Engineer: A phenylalanine on a loop of the MxaD protein lies amid the site covered by our 64-residue minibinder.

The target sequence is: MLQRLALAFGLLLLGPLLATAHGPTPQRADETLAIAAPPDAVWKLVSGFGTIGDWHPLVQKVAVTGGEAAGAERVLTLAKGEITEGLDEVDTGAKRLSYRLLKENPEALPVSFYTATIEVKPAGDGSEVAWSARFYRADTTNEPPEDRNDEAAVAAMTDFIKQGLEGLKAKAAGK

The starting binder is: MTKEEIKEFVEKLIDEGKDNDEIIPAGPQKIWDQKSKEDDFDYLYAFQDELLKNILEYRKRNGQ

Folding the sequences together gives this model.
């Protein structure tokens, strides 16, 4: 009781922080990377919904059901736990897929309700890969802790995407 | 929101040129703005499932 009162009192005294303490607002991370490999070769890596662990350095294990079709689900084992994602759309002609979080795990990744899209476009003799996500912080209350707030979510998702793009680039180079 | 309201919400956003990764996350924001069921993650995931169903149906009807 005393600790909760002191915490609430401290937050009220820091008025500008409490003035920004509201329900979650949408956040985004958008990254692109040029990859010196043909779009078809890069797309083969990306479209393997159950094989993201072959190129993404943060993904230790993957369990997939439903293959590579829309409606497929994958469980990613990350350093601090598992998250579950569902494949919503696959457009082979556009070399684009979209997926979303189906089961959050704030310990593993401090985000909630994300949707993400990976698109492979031609760029000269190689490819440009765009990876975008829209999401919310993991703690959806009005006063999230620092490890579950907006800044933590943006940092974690951006890092996940950037490291994934670099891993994809490295994998495509060995092909 | 009723299923009809969800359908109209989705169709409006698609007609405005919004992508799926803009539409699907907009659902939880709308519930949180109404200050109802904001901690009911099962409800929010079911709401997103309904958004996706309407996205796929509407885009299919429009030849997308």
């Amino acid at each position: 009781m005393l600790q909760r009162l002191a915490l609430a009192f401290g937050l009220l005294l820091l008025g500008p922080l409490l003035a920004t303490a509201h329900g979650p607002t949408p956040q985004r991370a958008d990254e692109t990377l040029a990859i010196a490999a043909p779009p078809d070769a890069v797309w083969k890596l990306v479209s393997g919904f159950g094989t993201i662990g072959d190129w993404h350095p943060l993904v230790q294990k993957v369990a997939v059901t439903g293959g590579e079709a829309a409606g497929a689900e994958r469980v990613l084992t990350l350093a601090k736990g598992e998250i579950t994602e569902g494949l919503d759309e696959v457009d082979t002609g556009a070399k684009r897929l979209s997926y979303r979080l189906l089961k959050e795990n704030p310990e593993a990744l401090p985000v909630s309700f994300y949707t993400a899209t990976i698109e492979v476009k031609p760029a000269g003799d190689g490819s440009e890969v765009a990876w975008s996500a829209r999401f919310y912080r993991a703690d959806t209350t009005n006063e999230p802790p620092e490890d579950r707030n907006d800044e933590a979510a943006v940092a974690a998702m951006t890092d996940f995407i950037k490291q994934g793009l670099e891993g994809l680039k490295a994998k495509a180079a060995g092909k | 929101m009723t299923k009809e309201e969800i359908k109209e919400f989705v169709e409006k956003l698609i007609d405005e040129g919004k992508d799926n990764d803009e539409i699907i996350p907009a659902g939880p924001q709308k519930i949180w703005d109404q200050k109802s069921k904001e901690d009911d993650f099962d409800y929010l995931y079911a709401f997103q499932d309904e958004l996706l169903k309407n996205i796929l149906e509407y885009r299919k009807r429009n030849g997308q």

How do they meet?

Analyst: That residue, the target's Phe113, is surrounded by side chains from the binder's second and third helices. The second helix also lies against the target's Tyr136, while the third reaches its charged Arg100 and Glu104. All the structures and binding effects we discuss are computed predictions, with no laboratory measurement behind them.

Engineer: What happens on changing the binder's Ala26 to Thr?

Analyst: Ala26, in the second helix, only grazes the target's Tyr136. Computed binding goes down, so the starting design stays. The variant cannot be placed reliably on the target, which leaves no contacts to explain the loss.

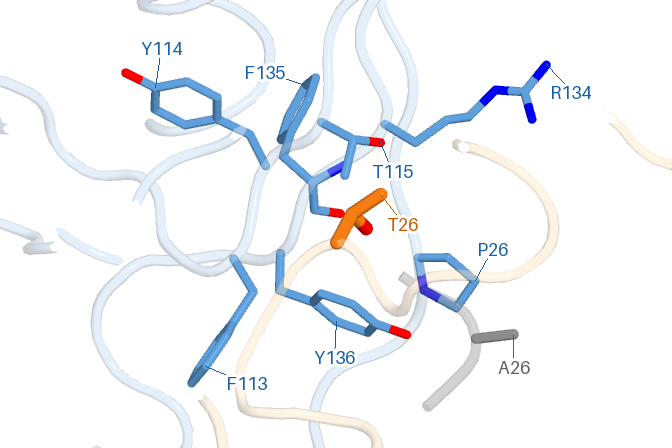
Ala26 to Thr, overlaid on the earlier pose near Tyr136, with the old side chain gray, the new one orange and target residues blue. These views use one predicted model apiece and draw its polar contacts as dashes; the description keeps to bonds found in a majority of the models.

Engineer: What about Phe41 to Arg, in the binder's third helix?

Analyst: Phe41 rests against the target's Glu104, Phe113 and Thr140. The mutation is expected to enhance affinity greatly, and this becomes the best design so far. Arg41 still lies against Phe113, but forms a salt bridge with Glu104 and hydrogen bonds to Thr140 and the target's Ala138 backbone. The binder's Tyr45 and Gln48 also gain contacts with Phe113. Arginine probably suits this spot because its stem can cover a ring while its charged tip satisfies polar groups that phenylalanine cannot.

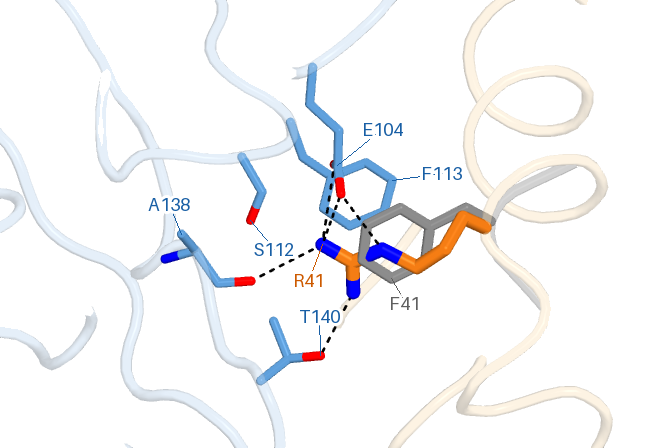
Phe41 to Arg, beside the target's Glu104, Phe113, Ala138 and Thr140.

Engineer: And taking that Arg41 to Ile?

Analyst: Arg41 links the target's Glu104 with Phe113, Ala138 and Thr140. With isoleucine, computed binding goes down sharply, so arginine stays. Ile41 touches only Glu104. A short hydrocarbon offers that carboxylate neither an opposite charge nor a hydrogen bond, which likely accounts for much of the loss.

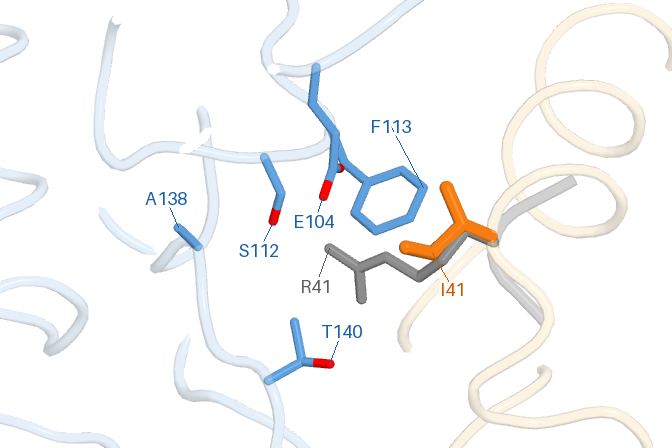
Arg41 to Ile, with the target's Glu104, Phe113 and Thr140.

Engineer: How does the binder's Trp32 to Tyr fare?

Analyst: From the second helix, Trp32 spreads across the target's Pro24, Phe113, Tyr136 and Thr140. The swap is expected to reduce affinity, and we keep tryptophan. Tyr32 adds a hydrogen bond to Thr140, and the binder's Gln29 gains contacts, but the smaller ring no longer reaches Phe113. Broad aromatic coverage seems worth more here than those additions.

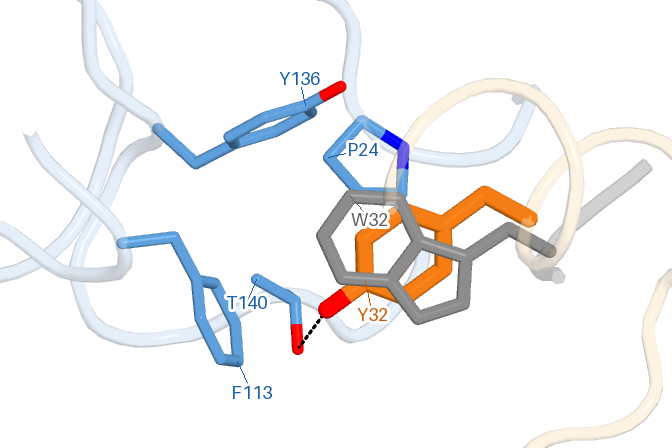
Trp32 to Tyr, among the target's Pro24, Phe113, Tyr136 and Thr140.

Engineer: What does Leu44 to Glu do in the binder's third helix?

Analyst: Leu44 sits against the target's Phe113. Computed binding goes down, so leucine remains. Glu44 touches the same ring, but a carboxylate is probably a poorer neighbor for that nonpolar surface. Contacts also rearrange elsewhere, including loss of the hydrogen bond from the binder's Asn20 to the target's Glu89, so the cost may not be wholly local.

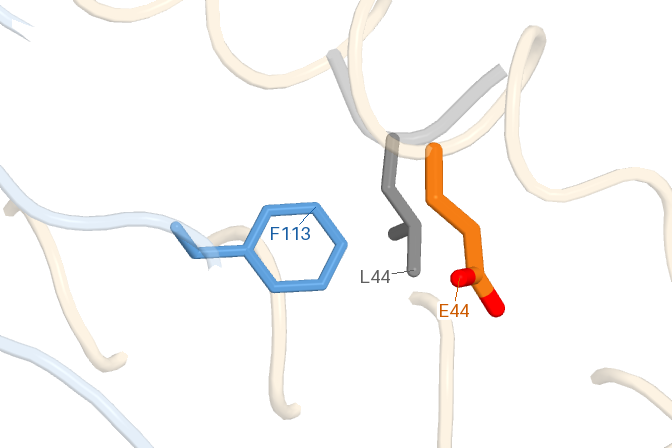
Leu44 to Glu, next to the target's Phe113.

Engineer: And the binder's Asp40 to Asn?

Analyst: Asp40 is in a loop and makes no lasting contact with the target. Computed binding is essentially unchanged, and the mutation is not carried forward. Asn40 finds no partner either. Although a few contacts shift elsewhere, the charge at this position appears to matter little.

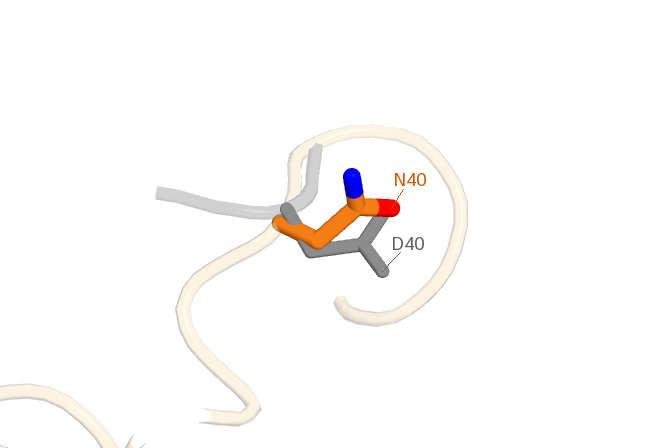
Asp40 to Asn, with no target residue near enough to draw.

Engineer: What comes of changing the binder's Leu52 to Met?

Analyst: Leu52, farther along the third helix, touches Asp88 on a target strand. Computed binding goes up, making this variant, with Arg41 and Met52, the best design so far. Methionine reaches both Asp88 and its neighbor Glu89, and the binder's Ile24 settles against the target's Thr115. A longer, unbranched side chain may follow the strand's surface more easily.

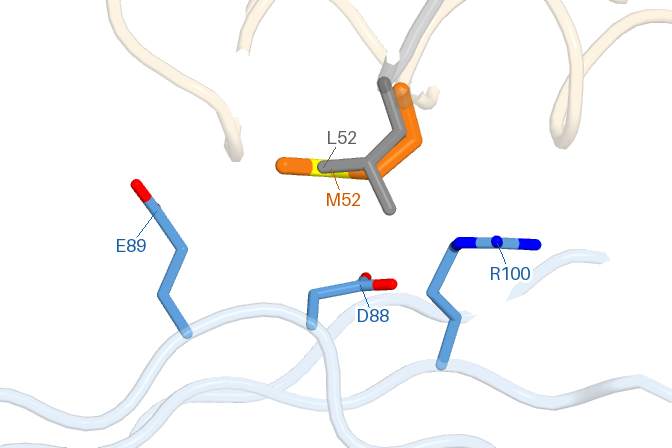
Leu52 to Met, near the target's Asp88, Glu89 and Arg100.

Engineer: How about Asp21 to Glu, in the binder's second helix?

Analyst: Asp21 forms a salt bridge with the target's Arg134. Predicted affinity holds level, so aspartate stays. Glu21 trades that bridge for packing against the target's Thr115, Ser132 and Arg134 and hydrogen bonds to its Thr117 and Ser132. It also approaches the target's Asp30, another negative charge. The gains and penalties plausibly cancel.

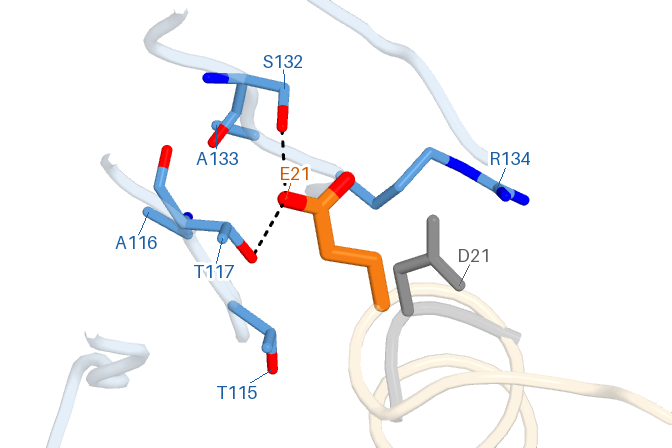
Asp21 to Glu, alongside the target's Thr115, Thr117, Ser132 and Arg134.

Engineer: What is the effect of Gln29 to Leu, in the same helix?

Analyst: In the best design so far, Gln29 hydrogen bonds to the target's Tyr136. Leucine is expected to reduce affinity greatly and is not kept. It only brushes the target's Pro24, Pro26 and Tyr136, and the binder shifts position, losing contacts with the target's Glu89, Thr115 and Thr140. Glutamine's polar tip may help set how the whole binder sits.

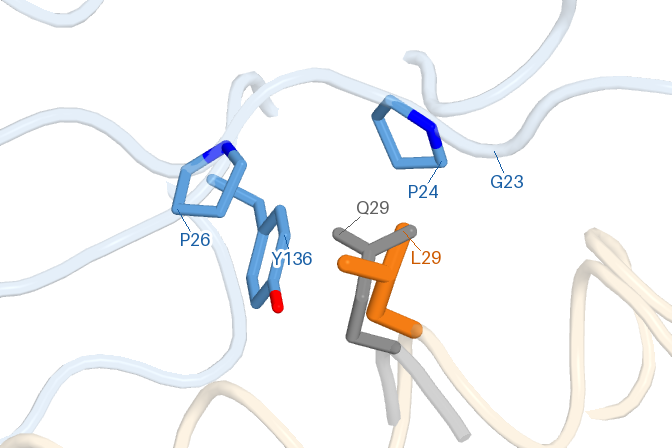
Gln29 to Leu, by the target's Pro24, Pro26 and Tyr136.

Engineer: Suppose we change the binder's Arg41 to Val?

Analyst: Arg41 still pairs with the target's Glu104, covers Phe113 and bonds to Ala138 and Thr140. Computed binding goes down, and arginine is retained. Valine scarcely reaches Glu104 or Phe113, and the binder's Asp39 loses its hydrogen bond to Thr140. The missing polar network is again the likely cause, though the contacts don't explain why the drop is milder than with isoleucine.

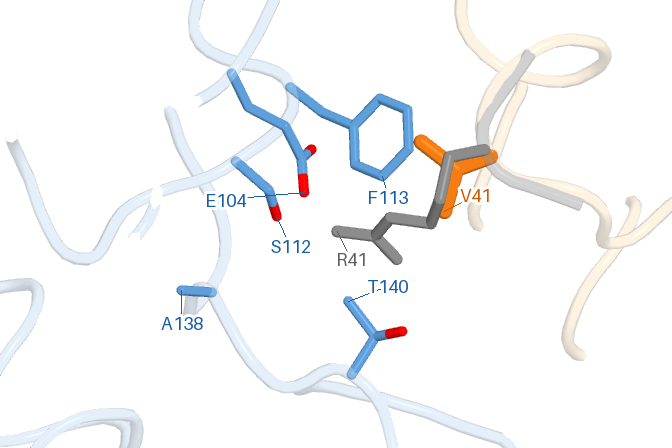
Arg41 to Val, facing the target's Glu104, Phe113 and Thr140.

Engineer: And the binder's Gln29 to Asn?

Analyst: Gln29 offers its amide to the target's Tyr136. Computed binding goes down steeply, so glutamine stays. Asn29 makes only glancing contact with the target's Pro24 and Tyr136, and packing is lost elsewhere at its Glu89, Phe113 and Thr115. Asparagine has the same amide on a chain one carbon shorter. Together with leucine, it suggests that this position needs both reach and hydrogen bonding.

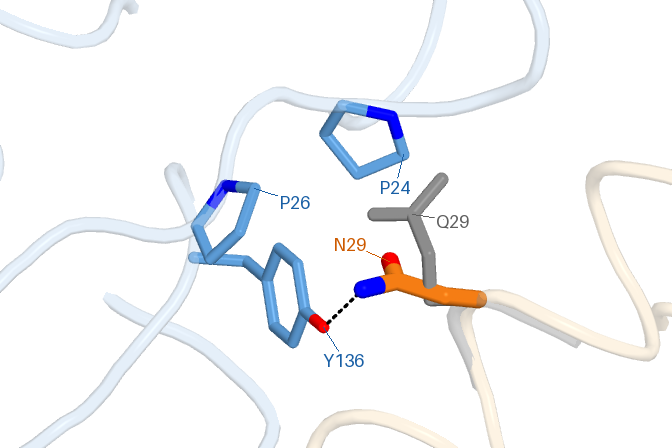
Gln29 to Asn, with the target's Pro24, Pro26 and Tyr136.

Engineer: What about Asp39 to Tyr, in the binder's loop?

Analyst: Asp39 hydrogen bonds to the target's Thr140. This mutation is expected to reduce affinity, and we leave it out. Tyr39 hardly meets Thr140, and the bond is gone. A compact acceptor probably fits beside that hydroxyl better than a bulky ring does.

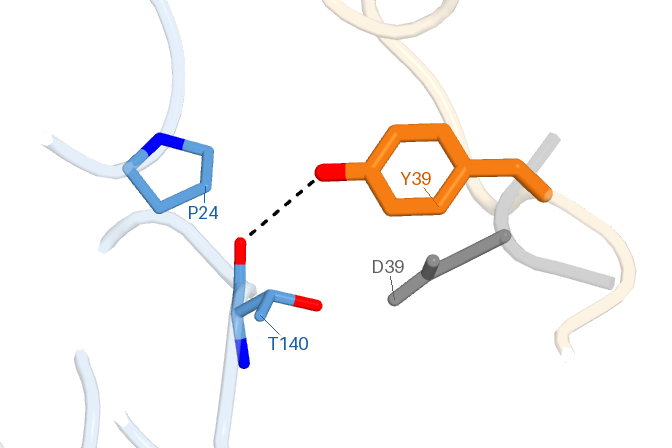
Asp39 to Tyr, near the target's Pro24 and Thr140.

Engineer: How does the binder respond to Arg41 to Gly?

Analyst: The arginine engages the target's Glu104, Phe113, Ala138 and Thr140. Computed binding goes down by a wide margin, so Arg41 stays. Gly41 retains only a faint touch on Phe113, and while some contacts appear elsewhere, the binder's Pro28 and Asp39 lose theirs. Removing the side chain's bonds is the likely cost, and glycine's flexibility may also loosen the helix.

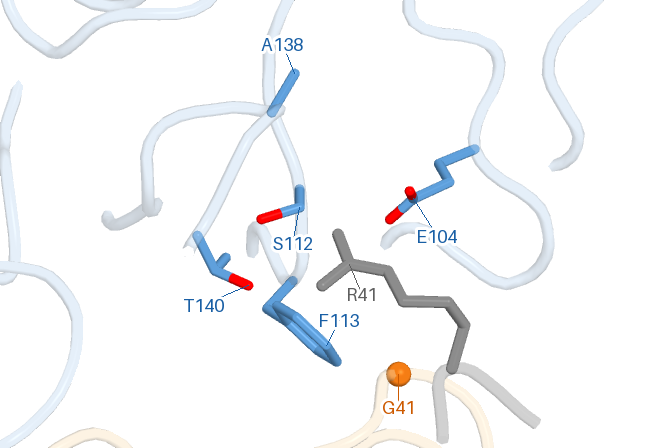
Arg41 to Gly, beside the target's Glu104, Phe113, Ala138 and Thr140.

Engineer: What happens with Pro28 to Phe, in the binder's second helix?

Analyst: Pro28 leans on the target's Phe113. Computed binding goes up strongly, and Phe28 joins Arg41 and Met52 in the best design so far. The new ring contacts both Phe113 and the target's Tyr136. The binder's Pro25, Gln29 and Trp32 gain contacts along the target loop from His22 to Pro26, while some with the target's Glu89 and Thr115 disappear. Bridging the aromatic rings probably helps, as may replacing proline, which lacks the backbone hydrogen bond donor a helix uses. This variant cannot separate those effects.

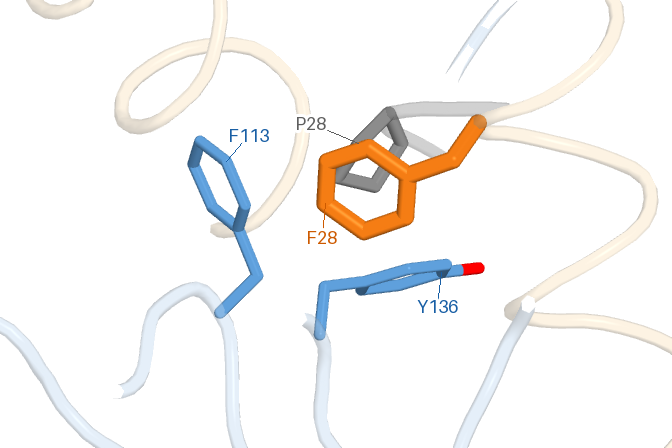
Pro28 to Phe, with the target's Phe113 and Tyr136.

Engineer: And the binder's Arg41 to Lys?

Analyst: Arg41 has kept its target partners, Glu104, Phe113, Ala138 and Thr140. Predicted affinity is about the same, so we continue with arginine. Lys41 preserves the salt bridge, the contact with Phe113 and the bond to the Ala138 backbone, missing only Thr140. Set beside phenylalanine, isoleucine, valine and glycine, this suggests that a long, positively charged side chain is what counts.

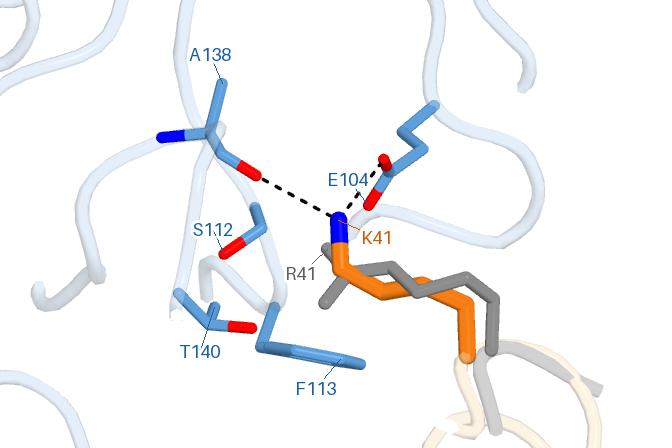
Arg41 to Lys, among the target's Glu104, Phe113, Ala138 and Thr140.

Engineer: What does Tyr45 to Phe do in the binder's third helix?

Analyst: Tyr45 lies across the target's Leu101, Leu102, Glu104 and Phe113, hydrogen bonding to Glu104 and the Phe113 backbone. Computed binding barely moves, and tyrosine stays. Phe45 loses the hydrogen bonds but keeps the packing, so the ring seems to do most of the work. The hydroxyl's bonds may only repay the cost of taking it out of water.

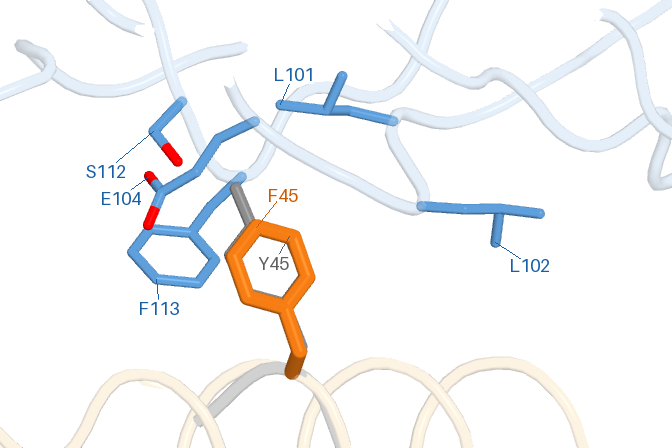
Tyr45 to Phe, against the target's Leu101, Leu102, Glu104 and Phe113.

Engineer: How about Gln48 to Trp, in that same helix?

Analyst: Gln48 rests on the target's Arg100. Expected affinity stays much as it was, and the mutation is not adopted. Trp48 extends over the target's Arg100, Phe113, Tyr114 and Thr115 and bonds to its Leu101 backbone. However, the binder's Arg41 and Tyr45 lose hydrogen bonds to the target backbone, and its Asp39 nears the like-charged Asp139 of the target. The large ring apparently gains surface at its neighbors' expense.

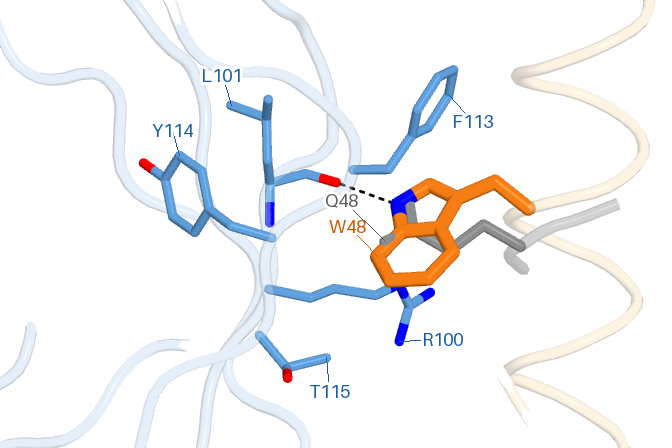
Gln48 to Trp, by the target's Arg100, Leu101, Phe113, Tyr114 and Thr115.

Engineer: Which design comes out best overall?

Analyst: The one combining Pro28 to Phe, Phe41 to Arg and Leu52 to Met. Its computed binding is far above that of the start, and its interface is predicted with confidence.

Its sequence is: MTKEEIKEFVEKLIDEGKDNDEIIPAGFQKIWDQKSKEDDRDYLYAFQDELMKNILEYRKRNGQ

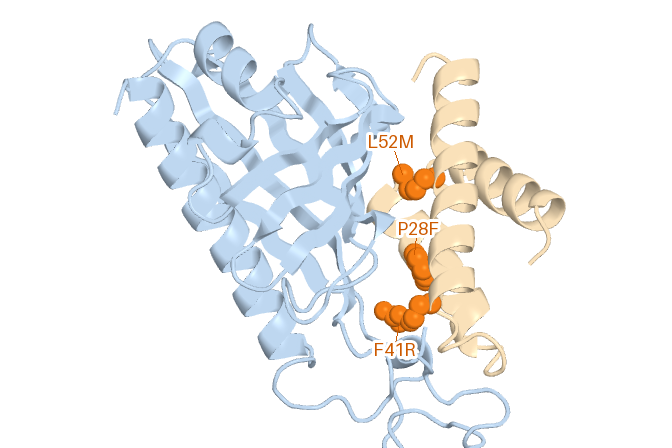
The whole final complex, with the target pale blue, the binder pale orange and side chains that differ from the start as orange spheres.

Engineer: So what does this target want from a binder?

Analyst: The predictions favor broad nonpolar coverage of the target's Phe113 and Tyr136. On the binder, that means phenylalanine at 28 and tryptophan at 32, with leucine at 44 and either tyrosine or phenylalanine at 45 closing around Phe113. They also favor polar side chains long enough to meet their partners: arginine or lysine at 41 for the target's Glu104 and Ala138 backbone, and glutamine at 29, which in the final design bonds to the target's His22 backbone. Methionine is preferred over leucine at 52, where it ends up against the target's Arg100. The binder's Asp21 and Asp49 supply flanking salt bridges, though no variant tests Asp49.

The changes to avoid, by these predictions, are uncharged replacements like those tried at binder position 41, a shorter or nonpolar residue at 29, a smaller ring at 32, an acid at 44, threonine at 26 and tyrosine at 39. Extra contacts alone, as at 21 and 48, are not expected to enhance affinity when they displace existing ones.